Our target is an anti-sigma factor antagonist from Streptacidiphilus, or possibly one domain of it.

Target sequence: MPAFLRPGDRTTGSYAPRSARPVAAPAAHVCCTHFLVRTDVLDDAVVLRLSGELDRAAVPCLLHAVERALVRGRHRLVLDMEALRFCDAGGVGGLITARRAAEAVAVRMFVARPSRLLRRLLSLCRVSACFPTLP

Starting minibinder: PLQQFFAMVDGVLVVIQADKKTGEARIFIFDADDNLIKKADLKNVSSVKINSSKSVTVTIDGKEYTLDLAKNIKDDKNGIELTDKDGNPKIFQ

Predicted structure:
């Protein structure tokens, strides 16, 4: 089956408000003093504002924030890159994992305000199509 | 196999390419407008290891060198400076 779920098909937006389990990110995963995610919940999207340095060590922090965003029942996830000062291939790997997590629950993921450098990095990693920019 | 490292660092793009079969490696630093600021061609490279967001270890002729990305972005040297374990710099072009 080549087609993804259509935008109007809400049965796949498995909104899981009944998750009684607290976010179980173990303390061993946790602290990224060099990377911060701020969350802003809008009517039609969750916006994750990324700041600092997205490297392999920061990926667990990114994915924790994505997981929490995806359970909020919005149809779009926006990664705002304006304050991102570093990203390497490990960080790009984290972004790919985030995209796949959003796809798994039929949430559309977009990038906002990527720098020229970030766009070029994504192109060199051959994944630009995975990260459409918010119009 | 070709090993590649790409990073956006402090307003530049760093590209490192290493071919394990030939031991050849290349380091490129580009500005935001795709202008090549610095480059280095390296031979006899056996490994490239990312230490942190701004530090990479390159093993050349069995000897470990550290590449400090922030330092190489800011200085005006014609080439890429690597530093050995004793703190001695060496410029590669």
């Amino acid at each position: 089956m080549p087609a993804f779920l259509r935008p109007g098909d809400r049965t796949t937006g498995s909104y899981a408000p009944r998750s009684a389990r607290p976010v179980a990110a173990p303390a061993a995963h946790v602290c990224c003093t060099h990377f911060l995610v701020r969350t802003d919940v809008l009517d039609d999207a969750v916006v994750l504002r990324l700041s600092g340095e997205l490297d392999r060590a920061a990926v667990p922090c990114l994915l924790h924030a994505v997981e929490r965003a995806l359970v909020r029942g919005r149809h779009r996830l926006v990664l705002d890159m304006e304050a991102l000062r570093f990203c390497d291939a490990g960080g790009v790997g984290g972004l790919i994992t985030a995209r796949r997590a959003a796809e798994a629950v039929a949430v559309r993921m977009f990038v906002a305000r990527p720098s020229r450098l970030l766009r070029r990095l994504l192109s060199l990693c051959r994944v630009s199509a995975c990260f459409p920019t918010l119009p | 196999p070709l090993q590649q490292f790409f990073a956006m660092v402090d307003g530049v793009l760093v590209v490192i390419q290493a071919d394990k079969k030939t031991g050849e490696a290349r380091i490129f630093i580009f500005d935001a407008d795709d202008n090549l600021i610095k480059k280095a061609d390296l031979k006899n490279v056996s490994s490239v290891k990312i230490n942190s967001s701004k530090s990479v270890t390159v093993t050349i002729d069995g000897k470990e060198y550290t590449l400090d990305l922030a330092k190489n972005i800011k200085d005006d040297k014609n080439g890429i400076e690597l530093t050995d374990k004793d703190g001695n710099p060496k410029i590669f072009q």

All the structures and binding outcomes we discuss are computed, and none has been measured.

## Mutant 1: positions 13 and 53

We begin by changing the binder's leucine 13 to isoleucine and serine 53 to asparagine. Leu13, on strand 2, lies against the target's Arg120, Leu121 and Leu124. Ser53, in a loop, hydrogen-bonds to target Glu53 and touches Phe86.

The pair likely favors complex formation, so this mutant becomes our template, the best design so far and the one we build on. Ile13 meets target Leu117 and Leu121, and the binder's Met8 now reaches Leu121 too. Asn53 makes no lasting contact. Snugger hydrophobic packing may be responsible, though we cannot separate the substitutions.

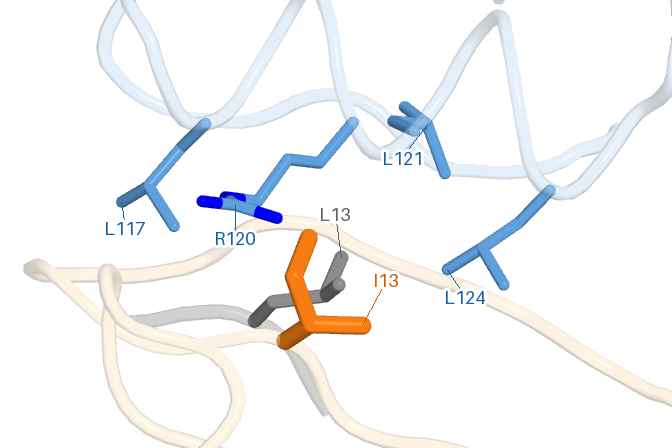
Leucine 13 to isoleucine beside target Leu117, Arg120, Leu121 and Leu124, with the old side chain gray, the new one orange and target residues blue. Dashes in these pictures mark polar contacts in a single prediction; the description keeps to bonds found in a majority of the models.

## Mutant 2: positions 7 and 32

Next come alanine 7 to glutamate and alanine 32 to isoleucine. Ala7, on strand 1, sits against the target's Phe86 and Asp88, while loop residue Ala32 touches target Leu117.

This variant is predicted to associate far less readily than the template, and no reliable complex emerges. Glutamate would bring bulk and negative charge up against Asp88, a plausible cause, although Ile32 may contribute.

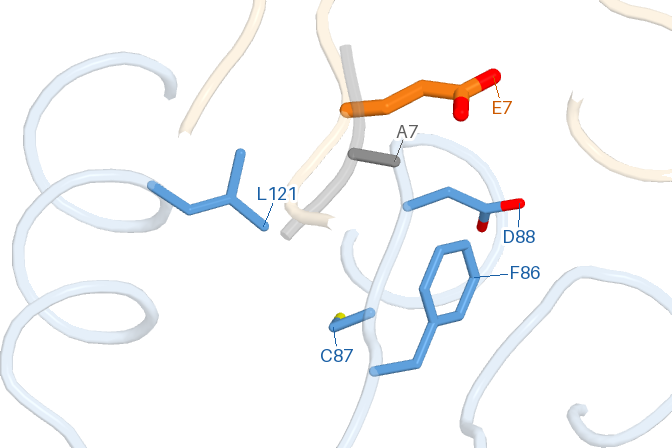
Alanine 7 to glutamate, with target Phe86, Cys87, Asp88 and Leu121.

## Mutant 3: positions 7 and 12

Now we take alanine 7 to lysine, again beside target Phe86 and Asp88, and valine 12 to asparagine. Val12, on strand 2, only grazes target Leu117.

Swap these in and the predicted binding is much weaker, with no trustworthy placement of the binder. If charge were the only issue at position 7, lysine might suit Asp88. Both charges fare badly, which suggests a shortage of room.

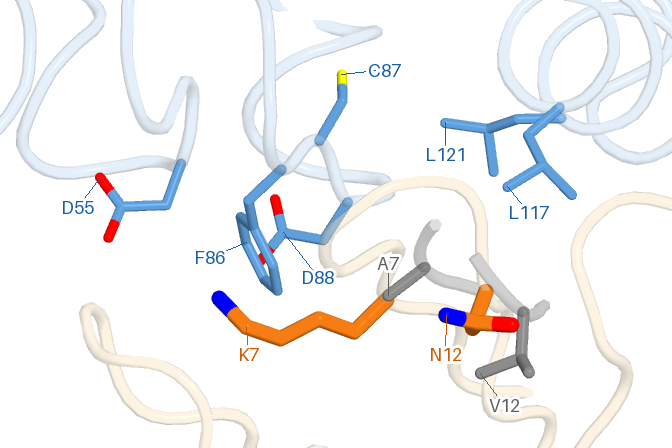
Alanine 7 to lysine and valine 12 to asparagine, overlaid on the earlier pose near target Phe86, Asp88 and Leu117.

## Mutant 4: positions 6 and 9

Both substitutions here are on strand 1: phenylalanine 6 to valine and valine 9 to phenylalanine. Phe6 contacts the target's Leu124 and Cys125 and makes a backbone hydrogen bond with Ala89. Val9 rests on target Phe86.

Together they likely leave complex formation about unchanged, and we keep the template. Val6 retains the backbone bond and touches Leu121 instead. Phe9 still meets Phe86, though the binder's Leu69 no longer does. Both positions may tolerate different hydrophobic sizes, or a gain may be offsetting a loss.

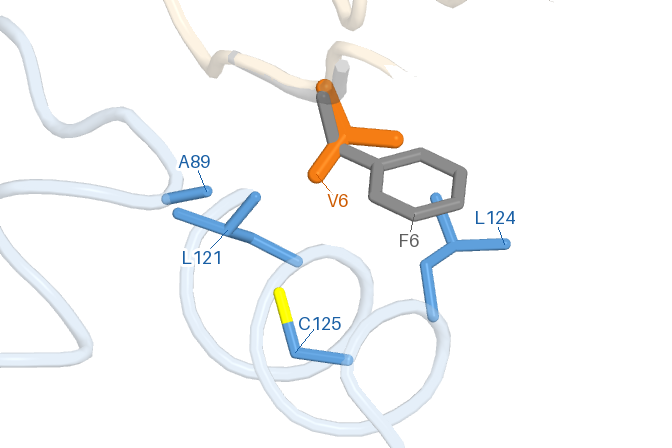
Phenylalanine 6 to valine, with target Ala89, Leu121, Leu124 and Cys125.

## Mutant 5: positions 11 and 32

We turn to the binder's loops, with glycine 11 to phenylalanine and alanine 32 to leucine. Gly11 brushes the target's Leu117, and Ala32 rests against it.

The variant is expected to associate less readily than the template. Leu32 keeps that contact, and Phe11 remains at the margin. The binder's Asp10 gains a backbone hydrogen bond to target Arg85, while Met8 trades side-chain packing on Cys87 for Arg85. The contacts offer no clear explanation, but the loop may need glycine's flexibility.

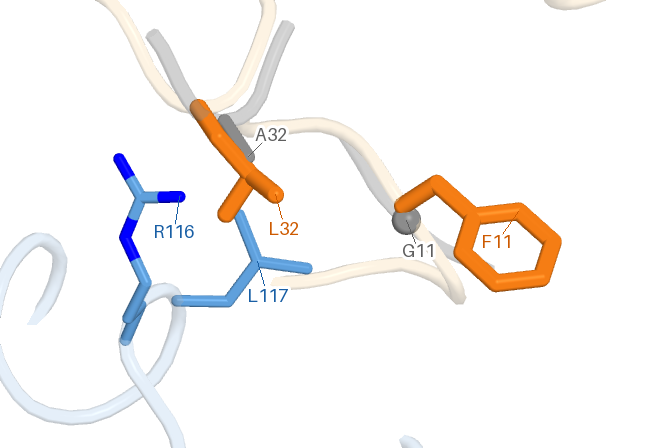
Alanine 32 to leucine and glycine 11 to phenylalanine, near target Arg116 and Leu117.

## Mutant 6: positions 6 and 8

Consider phenylalanine 6 to histidine with methionine 8 to isoleucine. Phe6 touches target Leu124 and Cys125. Met8 nestles among the target's Leu84, Phe86, Cys87, Leu117, Leu118 and Leu121, and its backbone hydrogen-bonds to Cys87.

With these in place we get a far weaker predicted binder and no dependable pose. Methionine is long and flexible, and the shorter, branched isoleucine may fit this pocket poorly. Histidine also adds polarity to a greasy patch, so either could be at fault.

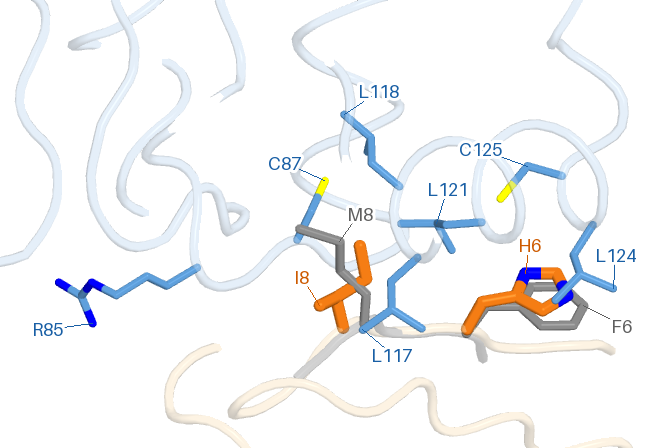
Methionine 8 to isoleucine and phenylalanine 6 to histidine, among target Cys87, Leu117, Leu118, Leu121, Leu124 and Cys125.

## Mutant 7: positions 5 and 12

Here we pair phenylalanine 5 to tyrosine with valine 12 to asparagine. Phe5, on strand 1, leans on the target's Asp88, and Val12 skims target Leu117.

This combination likely favors complex formation and becomes the template. Tyr5 keeps the packing and adds a hydrogen bond to Asp88, a natural job for a hydroxyl and a plausible source of the gain. Asn12 stays peripheral, and the binder's Ala32 loses touch with Leu117. Since Asn12 is tolerated here, Lys7 was probably the trouble in mutant 3.

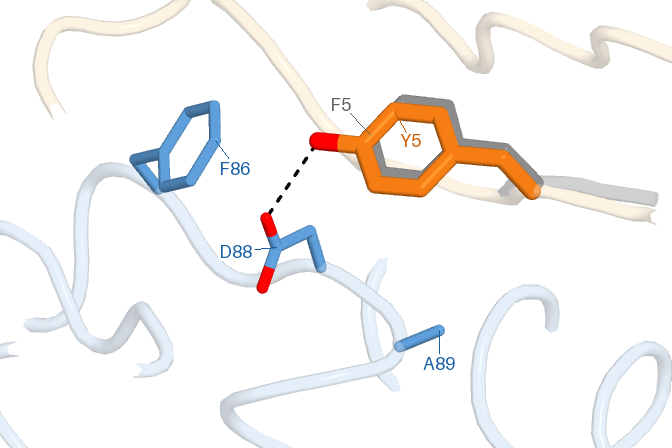
Phenylalanine 5 to tyrosine, with target Phe86, Asp88 and Ala89.

## Mutant 8: positions 6 and 50

We now change phenylalanine 6 to tyrosine and isoleucine 50 to glycine. Phe6 still lies against target Leu124 and Cys125, while Ile50, on strand 5, scarcely reaches target Asp88.

The variant is predicted to associate more readily, so we carry both substitutions forward. Tyr6 keeps the backbone bond to Ala89 and contacts the target's Asp88, Ala89, Val92, Leu121 and Cys125. Gly50 has no stable contact. The ring's broader packing may help, but removing Ile50 could matter too.

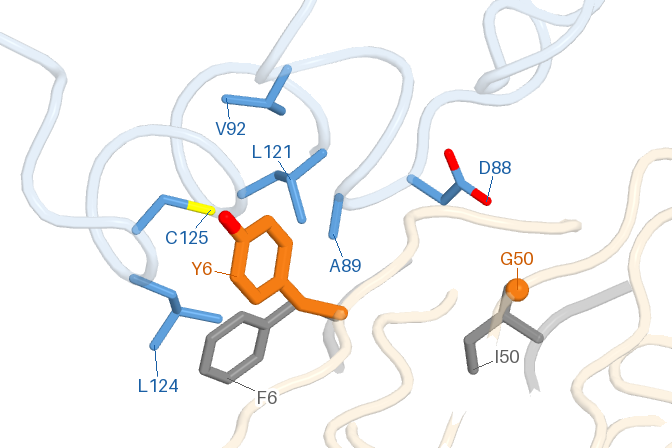
Phenylalanine 6 to tyrosine and isoleucine 50 to glycine, with target Asp88, Ala89, Val92, Leu121 and Cys125.

## Mutant 9: positions 13 and 33

Take isoleucine 13 to valine and aspartate 33 to threonine. Ile13 sits on the target's Leu117 and Leu121, and loop residue Asp33 forms a salt bridge with target Arg116.

Make these swaps and the modelled binding ends up much weaker. Val13 leaves the leucines and touches only Arg120, and Thr33 holds no steady contact. Lost hydrophobic packing and a lost charge pair may both count.

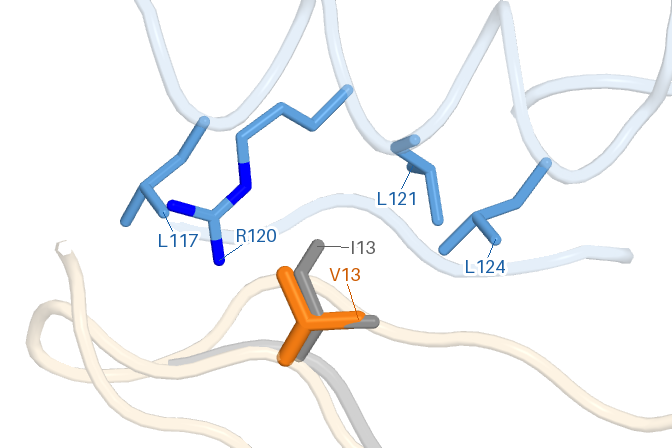
Isoleucine 13 to valine, with target Leu117, Arg120, Leu121 and Leu124.

## Mutant 10: positions 13 and 52

This mutant combines isoleucine 13 to serine with serine 52 to aspartate. Ile13 covers the same target leucines, and Ser52, in a loop, lightly touches target Asp55 and Ala57.

The pair likely disfavors complex formation strongly, and no convincing pose is found. Small, polar serine would leave the leucines uncovered, while Asp52 could be repelled by Asp55.

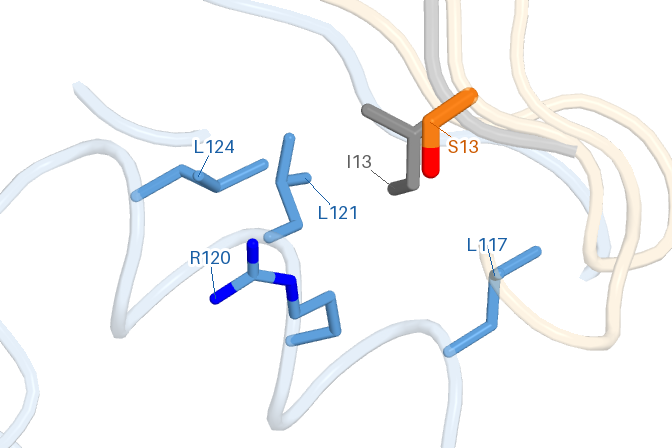
Isoleucine 13 to serine, overlaid on the earlier pose beside target Leu117, Arg120, Leu121 and Leu124.

## Mutant 11: positions 5 and 7

Back on strand 1, we have tyrosine 5 to phenylalanine and alanine 7 to glycine. Tyr5 hydrogen-bonds to the target's Asp88, and Ala7 fits against Phe86 and Asp88.

We expect this variant to associate far less readily, and its placement is uncertain. Phe5 cannot make the side-chain hydrogen bond, but earlier templates docked without it, so suspicion falls on Gly7. Glycine removes the packing methyl and tends to loosen a strand. Position 7 seems to need a side chain, just a small one.

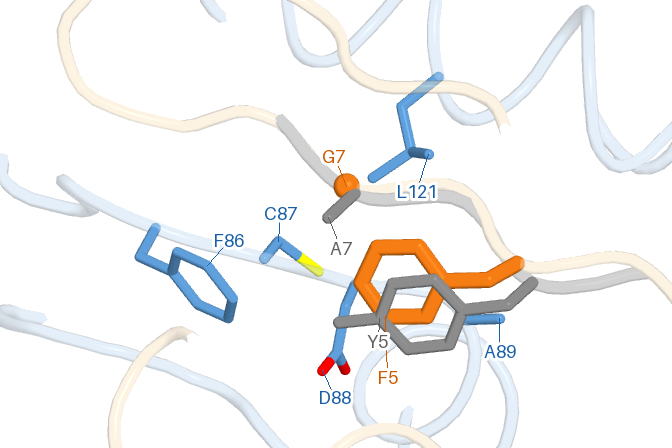
Alanine 7 to glycine and tyrosine 5 to phenylalanine, near target Phe86, Asp88 and Ala89.

## Mutant 12: positions 52 and 54

Now look at serine 52 to alanine and lysine 54 to arginine. Ser52 grazes target Asp55 and Ala57. Lys54, in the same loop, lies against the target's Glu53 and Phe86 and forms a salt bridge with Glu53.

Swap these in and predicted binding is much like the template's, so neither is kept. Arg54 preserves lysine's contacts, as we might expect of another long cation, and Ala52 stays at the fringe. The binder's Lys49 also comes near the like-charged target Arg56.

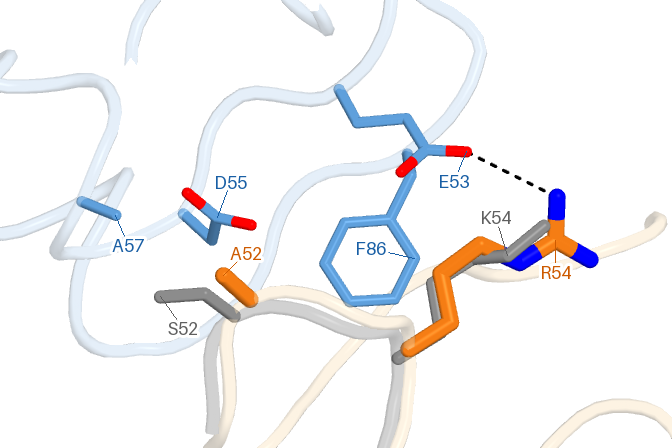
Lysine 54 to arginine and serine 52 to alanine, with target Glu53, Asp55, Ala57 and Phe86.

## Mutant 13: positions 13 and 54

We next combine isoleucine 13 to valine with lysine 54 to arginine. Ile13 spans target Leu117 and Leu121, and Lys54 pairs with target Glu53.

These substitutions likely disfavor complex formation. Val13 reaches only Leu117. Arg54 keeps the salt bridge, though it now approaches the target's positive Arg85. Since Arg54 was tolerated in mutant 12, the shorter side chain at 13 is the likelier cause.

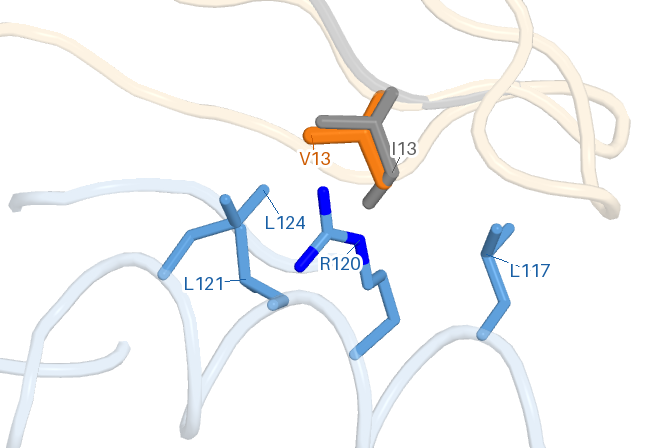
Isoleucine 13 to valine, beside target Leu117, Arg120, Leu121 and Leu124.

## Mutant 14: positions 8 and 54

Here are methionine 8 to isoleucine and lysine 54 to asparagine. Met8 fills the pocket lined by target Leu84, Leu117, Leu118 and Leu121, while Lys54 supplies the charge opposite target Glu53.

The variant is computed to associate far less readily, without a credible pose. Both mutants carrying Ile8 end this way, which suggests the pocket prefers methionine's shape. Still, neutral Asn54 also gives up a salt bridge.

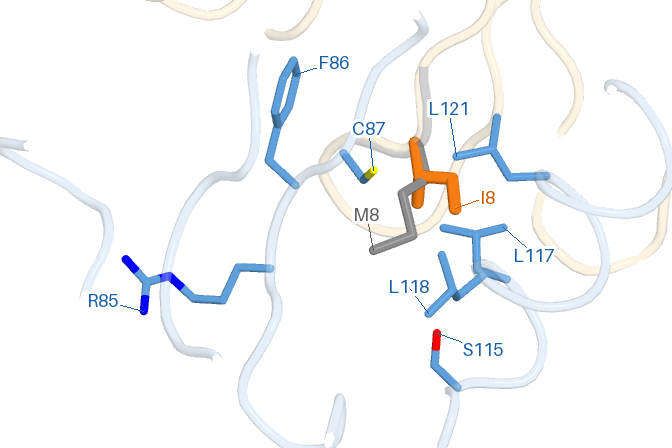
Methionine 8 to isoleucine, overlaid on the earlier pose among target Phe86, Cys87, Leu117, Leu118 and Leu121.

## Mutant 15: positions 9 and 12

We try valine 9 to isoleucine and asparagine 12 to threonine. Val9 lies on the target's Phe86, and Asn12 just brushes target Leu117.

Put these in and we have a stronger predicted binder, which becomes the template. Ile9 and Thr12 keep the same partners, so the contacts don't explain the gain. Isoleucine may cover the ring more fully, and threonine generally suits a strand better than asparagine.

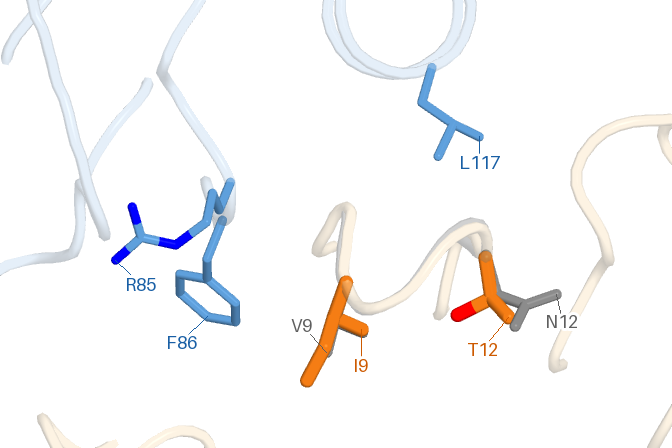
Valine 9 to isoleucine and asparagine 12 to threonine, with target Arg85, Phe86 and Leu117.

## Mutant 16: positions 33 and 54

Our next pair is aspartate 33 to glutamate and lysine 54 to tryptophan. Asp33 forms a salt bridge with target Arg116, and Lys54 with target Glu53.

This pair likely weighs heavily against complex formation. Glu33 hardly reaches Arg116, although the binder's Asp34 picks up that bridge. Trp54 touches Glu53 and Phe86 and hydrogen-bonds to Glu53, but has no charge to offer. The binder's Tyr6 also shifts its packing from target Ala89 to Leu124. Disrupting the original charge pairs is a plausible cause.

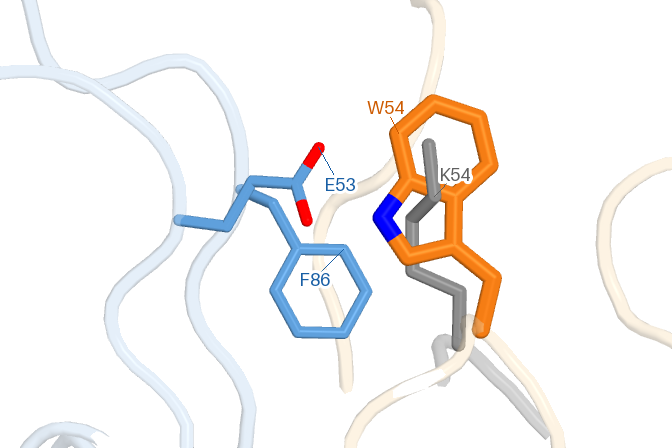
Lysine 54 to tryptophan, with target Glu53 and Phe86.

## Mutant 17: positions 11 and 52

We move to glycine 11 to tyrosine and serine 52 to methionine. Both loop residues make only glancing contact, Gly11 with target Leu117 and Ser52 with target Asp55 and Ala57.

The variant is predicted to associate much less readily than the template. Met52 now rests on Ala57, and Tyr11 gains nothing, so the contacts hardly account for the drop. As in mutant 5, an aromatic residue replacing Gly11 may strain the loop.

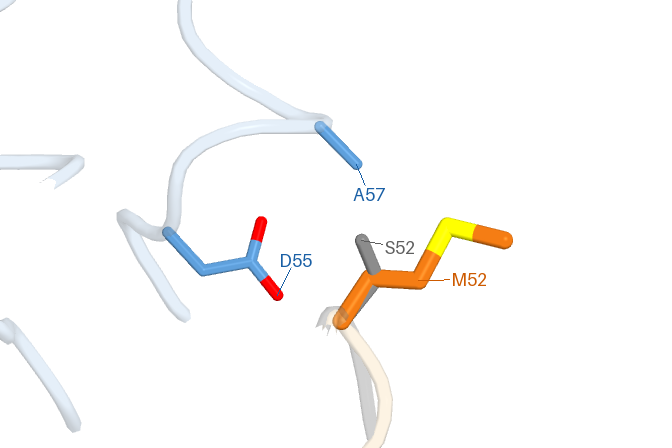
Serine 52 to methionine, with target Asp55 and Ala57.

## Mutant 18: positions 12 and 52

Now take threonine 12 to phenylalanine and serine 52 to histidine. Thr12 skims target Leu117, and Ser52 sits at the edge of target Asp55 and Ala57.

With these swapped in, the expected binding is far weaker. Phe12 stays marginal. His52 touches the target's His34 and hydrogen-bonds to Glu53 and Asp55, and the binder's Asn53 engages Glu53 and Phe86. But binder Tyr5 loses target Asp88, and Met8 loses Leu84. The new loop contacts may come at the cost of seating strand 1 properly.

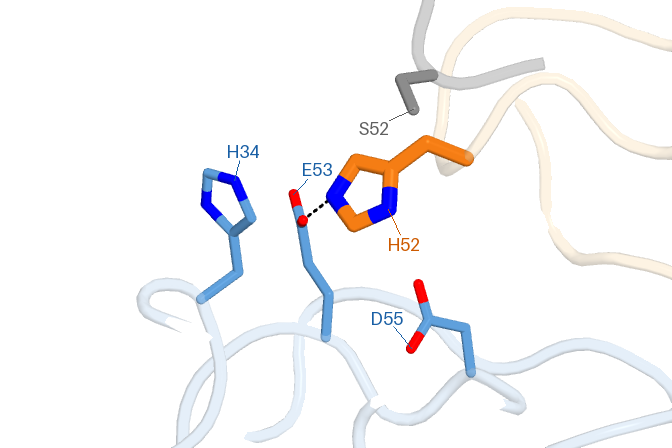
Serine 52 to histidine, with the old binder overlaid on the new pose near target His34, Glu53 and Asp55.

## What this target wants

The best design is mutant 15, predicted to bind far better than the start and with a confidently modelled interface. It carries Tyr5, Tyr6, Ile9, Thr12, Ile13, Gly50 and Asn53.

Final sequence: PLQQYYAMIDGTIVVIQADKKTGEARIFIFDADDNLIKKADLKNVSSVKGNSNKSVTVTIDGKEYTLDLAKNIKDDKNGIELTDKDGNPKIFQ

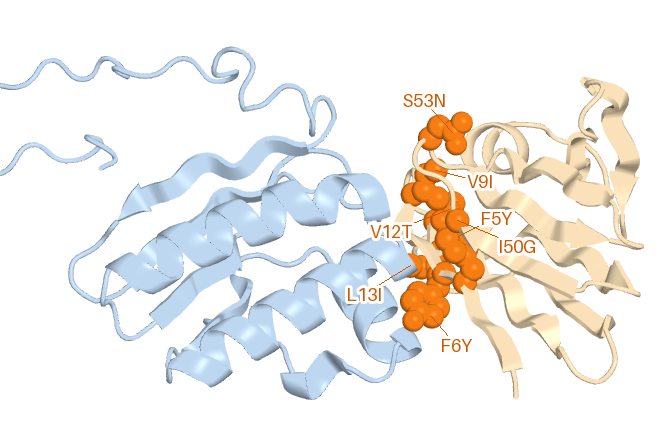
The whole final complex, with the target pale blue, the binder pale orange and the side chains that differ from the start as orange spheres.

The predictions favor a binder whose first strand runs along the target's Phe86 to Ala89, held by backbone hydrogen bonds from positions 6 and 8. On that strand, they favor tyrosine at 5 to hydrogen-bond with Asp88, tyrosine at 6 against Leu121 and Cys125, alanine at 7, methionine at 8 in the leucine-lined pocket, and a hydrophobic residue such as isoleucine at 9 on Phe86. Isoleucine at 13 covers the target's Leu117 and Leu121.

Around this core, they favor complementary charges: binder Asp33 opposite target Arg116, and lysine or arginine at 54 opposite target Glu53. Binder Asp34 also pairs with target Arg120, though we never vary it.

Because the substitutions come in pairs, the warnings are inferences. The predictions argue against charge or glycine at binder position 7, isoleucine at 8, anything smaller than isoleucine at 13, aromatics at 11, bulk or negative charge at 52, and giving up the salt bridges at 33 and 54.